Editing a minibinder against Providencia MutT

The target is the mutator MutT protein from Providencia: MAKFFPVKRQEEGKIMSNPQYVVVGVGVLITNRQGQILVGKRSSKHAPYWSIFGGHVDPGESFEACAIREIKEEIGIDITSPTVFGISNNVETFRQEGKHTVSICMHVEYNGTVAPQIMETDKCENLLWISPTDPLPEPHFEASRNAIDLWLTQRFYHQPI

The starting minibinder is: MRELTPEEQRAVDRGREFLAAHGLGEEMLDAFSRLAAYLFPRGRELTRADAEAFLERYRRFAR

Every structure and outcome here is a computed prediction, with no affinity measurement behind it.

Problem: What does L to F at binder position 39 do?

Solution: The design is expected to be a weaker binder than its parent, the best design so far. L39, in the second helix, rests against target P132, whereas F39 leaves the binding arrangement uncertain. The rigid ring may be too bulky here.

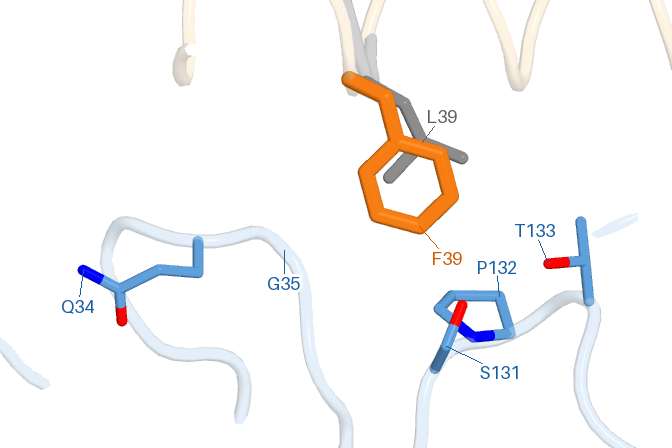
L to F at position 39 near target P132 and T133, with the old side chain gray, the new one orange and target residues blue. Each close-up shows one of several predicted models, with close polar atoms joined by dashes; the text counts only contacts that most of the models share.

Problem: How does A to M at position 31 fare?

Solution: Expect a weaker binder. A31, also in the second helix, lies against target T153. With methionine the complex cannot be modelled reliably, perhaps for lack of room.

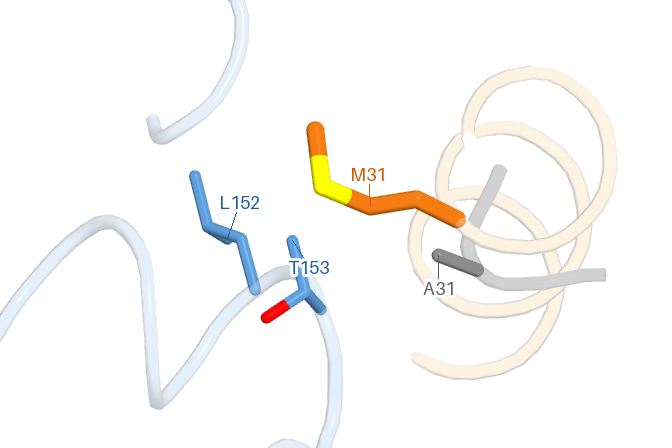
A to M at position 31, beside target L152 and T153.

Problem: What follows from Y to F at position 58?

Solution: A stronger binder is expected, and this becomes the parent. Y58, in the third helix, hydrogen-bonds to target D149 and packs against target D149, L152 and T153. F58 loses the bond but keeps the packing, while binder R34 gains a hydrogen bond to target Q154. The ring apparently matters more than the hydroxyl, which can be costly to strip of water.

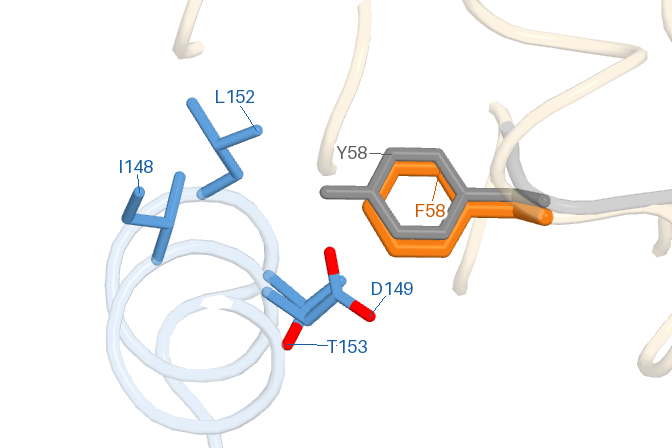
Y to F at position 58, with target D149, L152 and T153.

Problem: What about A to N at position 53?

Solution: This design is expected to be a much stronger binder and is carried forward. A53, in the third helix, only grazes target T133. N53 hydrogen-bonds to that residue's backbone and packs against target P135, so its short amide probably anchors the helix to this target loop.

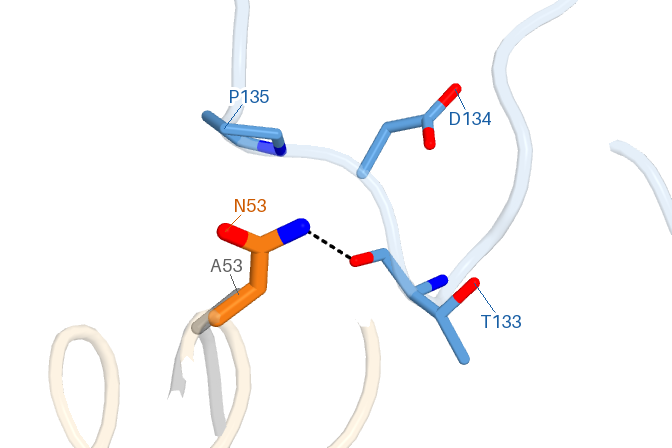
A to N at position 53, with target T133, D134 and P135.

Problem: What happens with R to N at position 44?

Solution: The expected result is a much weaker binder. In the parent, loop residue R44 hydrogen-bonds to target S131. The variant docks differently, with N44 bonding to target R155 instead, which suggests that arginine helps position this parent.

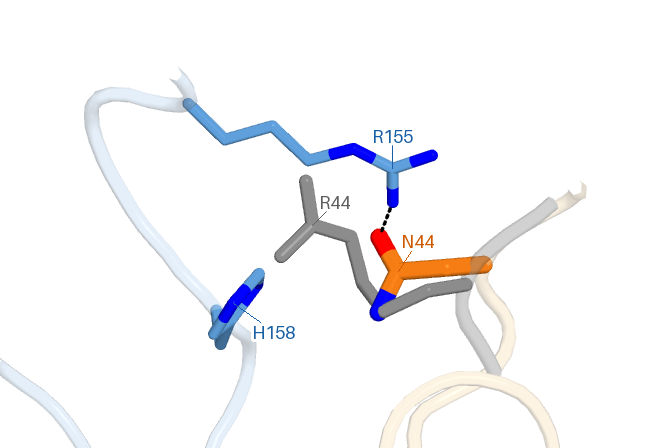
R to N at position 44 near target R155 and H158, with the old binder laid onto the new pose.

Problem: How does A to M at position 31 fare with F58 and N53 present?

Solution: It is expected to give a much weaker binder. The fit of A31 against target T153 again gives way to an uncertain complex, consistent with crowding.

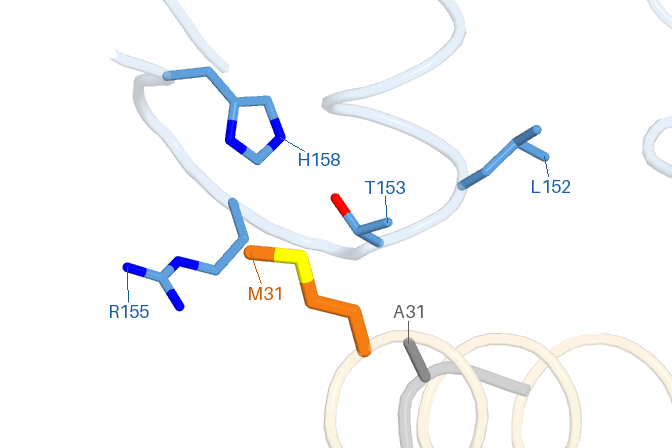
A to M at position 31, with target L152, T153 and R155.

Problem: What comes of combining E to L at position 27, R to W at 34 and D to F at 50?

Solution: Expect a much weaker binder, with no dependable docking. In the parent, E27 forms a salt bridge with target R155, R34 hydrogen-bonds to target Q154 and the T153 backbone, and D50 bonds to target T133. Hydrophobic replacements are unlikely to reproduce these polar links, though no edit can be singled out.

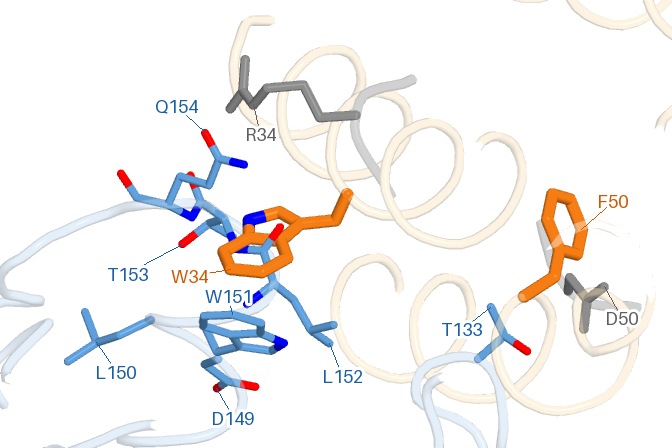
R to W at position 34 and D to F at 50 near target T133, T153 and Q154, laid onto the parent's pose.

Problem: What does N to Q at position 53 do?

Solution: The design is expected to be a weaker binder. Q53 packs against target D134 and P135 but lacks asparagine's bond to the target T133 backbone. Binder R34 also loses its bond to target Q154, and binder L35 its contact with target T133. The extra methylene seemingly puts the amide out of register.

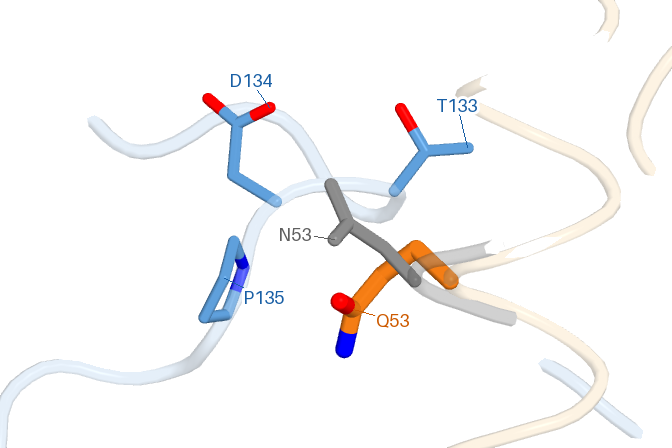
N to Q at position 53, with target T133, D134 and P135.

Problem: And H to N at position 22?

Solution: Binding is expected to be about the same, and the parent stays. Neither side chain at this first-helix position touches the target consistently.

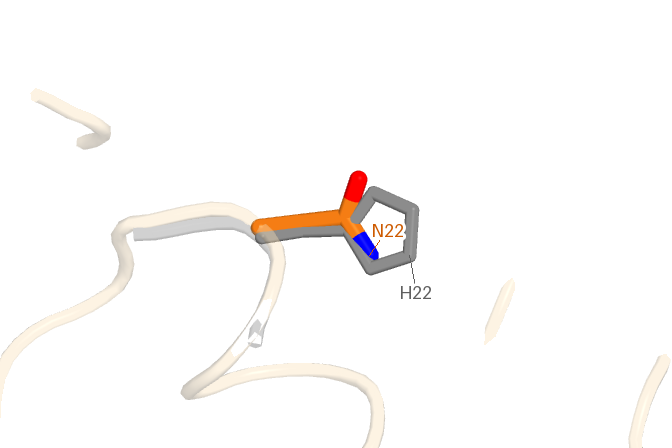
H to N at position 22, with no target residue close enough to draw.

Problem: How do R to F at position 34, L to I at 35 and R to Q at 42 fare together?

Solution: A much weaker binder is expected. F34 still touches target Q154 but loses arginine's hydrogen bonds. I35 keeps leucine's contacts with target T133 and L152 but misses P132. Q42 gives up arginine's salt bridge to target E109 and its packing against R33 and Q34. The binder shifts, and its Y38 leaves target G35. Any of these losses could contribute.

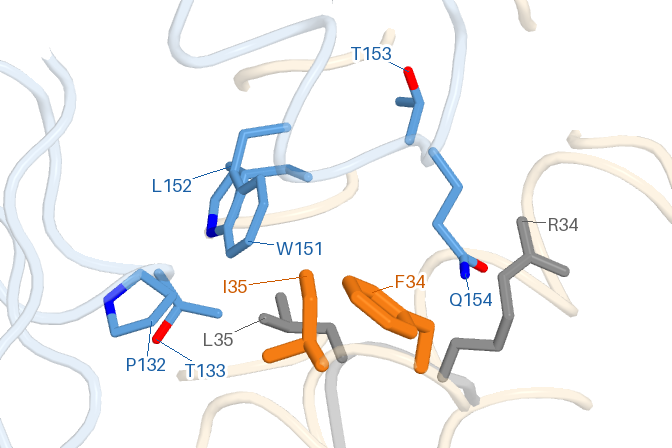
L to I at position 35 and R to F at 34, with target P132, T133, L152 and Q154.

Problem: What follows from E to R at position 17, R to N at 44 and R to E at 48?

Solution: The combination is expected to be a stronger binder and becomes the parent. N44 trades arginine's bond to target S131 for one to the target Q34 backbone. Positions 17 and 48 make no lasting target contact before or after. Since N44 alone is predicted to weaken binding greatly, the charge swaps appear to change its effect, in a way the contacts do not explain.

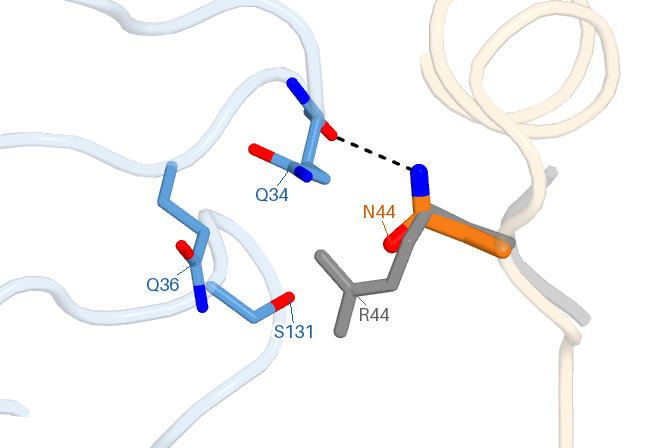
R to N at position 44, with target Q34, Q36 and S131.

Problem: What does L to Q at position 39 do?

Solution: Expect a much weaker binder. L39 sits against target P132, while Q39 yields no trustworthy arrangement. Taken with the phenylalanine result, this suggests that the proline needs a nonpolar partner of moderate size.

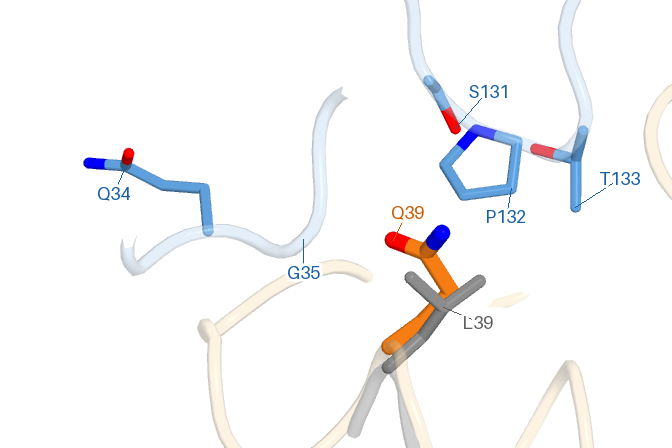
L to Q at position 39 near target P132 and T133, laid onto the parent's pose.

Problem: What about M to A at position 28, L to F at 29 and N to R at 44?

Solution: This design is expected to be a much weaker binder, and its placement is unclear. In the parent, M28 packs against target T153, N44 bonds to the target Q34 backbone, and L29 has no regular target partner. The edits' separate effects cannot be read from this design.

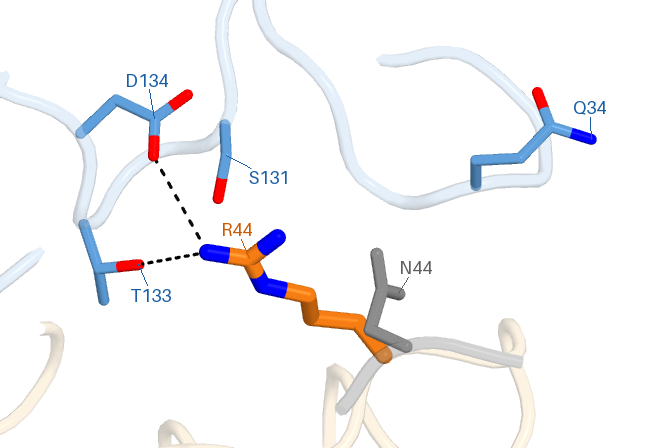
N to R at position 44, with target Q34, S131 and T133.

Problem: What comes of R to T at position 34, D to H at 50 and R to F at 57?

Solution: The expected result is a much weaker binder without a well-defined complex. The parent's R34 bonds to target Q154 and its D50 to target T133. Its R57 bonds to the backbone of target P132 and D134 while lying against L136 and L152. Phenylalanine cannot donate such bonds, but the other edits may matter as much.

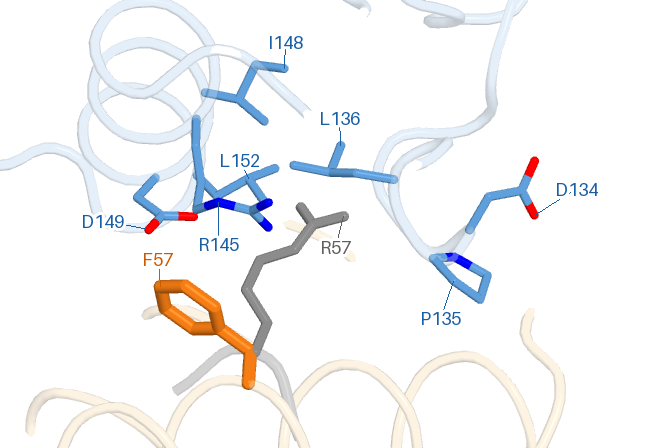
R to F at position 57 near target D134, L136 and L152, laid onto the parent's pose.

Problem: How do A to Y at position 31, N to A at 53 and R to P at 59 fare?

Solution: A much weaker binder is expected, with its docking unresolved. A31 only brushes target L152 and T153, yet tyrosine may not fit there. A53 cannot make asparagine's bond to the target T133 backbone. R59 has no stable target contact, but proline could distort the third helix. All are plausible causes.

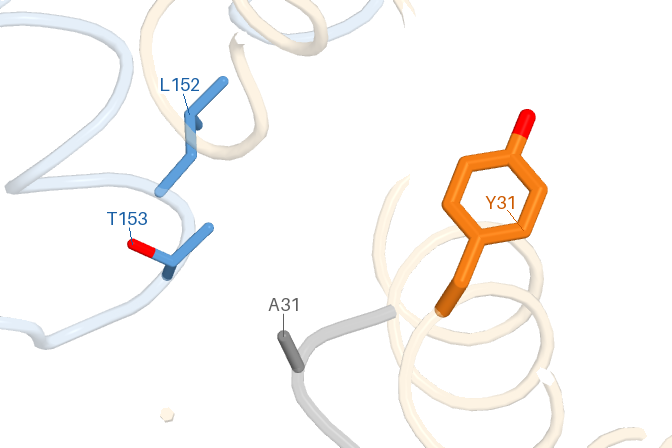
A to Y at position 31 near target L152 and T153, laid onto the parent's pose.

Problem: What does M to A at position 28 do alone?

Solution: It is expected to make a much weaker binder. Alanine loses methionine's contact with target T153. Binder R34 loses its bond to target Q154, and binder F58 leaves target D149 and L152, although binder F61 gains contacts with target D149 and H158. Methionine's long nonpolar side chain probably helps seat the surrounding interface.

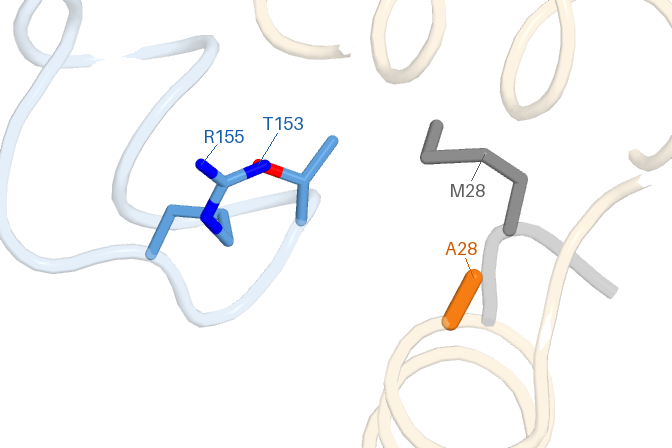
M to A at position 28, with target T153 and R155.

Problem: What follows from N to Y at position 44?

Solution: Expect a weaker binder. Y44 loses asparagine's bond to the target Q34 backbone and only skims target S131. Binder F61 gains contact with target H158, but binder D50 comes close to target D134, where the like charges may repel.

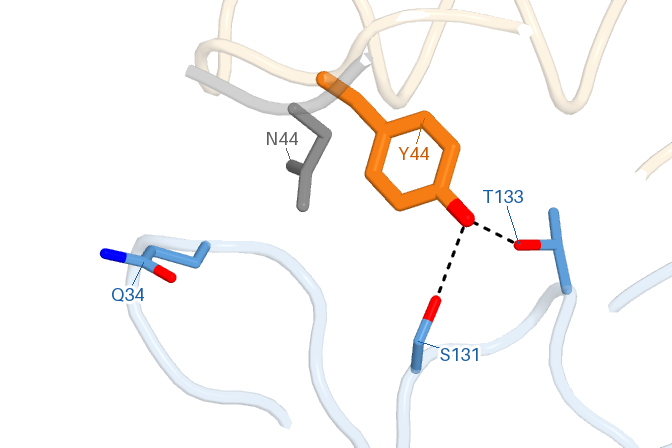
N to Y at position 44, with target Q34, S131 and T133.

The best design overall carries R17, N44, E48, N53 and F58. It is expected to be a much stronger binder than the start, and its interface is confidently modelled.

Its sequence is: MRELTPEEQRAVDRGRRFLAAHGLGEEMLDAFSRLAAYLFPRGNELTEADAENFLERFRRFAR

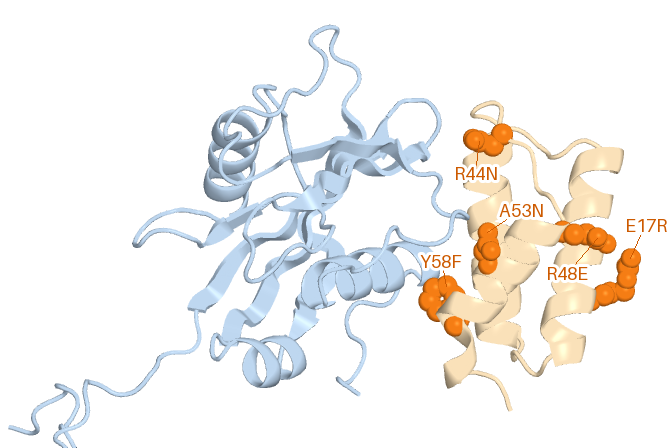
The final complex, with the target pale blue, the binder pale orange and side chains differing from the start as orange spheres.

Against this target, the predictions favor a nonpolar core. Binder M28 and F58 cover the target helix around L152 and T153, L35 spans target P132 and L152, and L39 meets P132. Position 31 does best small, 28 needs more reach than alanine, and 58 prefers a ring without a hydroxyl.

Around that core, they favor polar side chains of the right length, most clearly N53 at the target T133 backbone. Binder E27, R34, R42, D50 and R57 supply salt bridges or hydrogen bonds that seem worth keeping, though these are only tested in groups. N44 is favored only alongside the charge swaps at 17 and 48. The predictions argue against bulk at 31, phenylalanine or glutamine at 39, a longer amide at 53, tyrosine at 44, and replacing several polar contacts at once.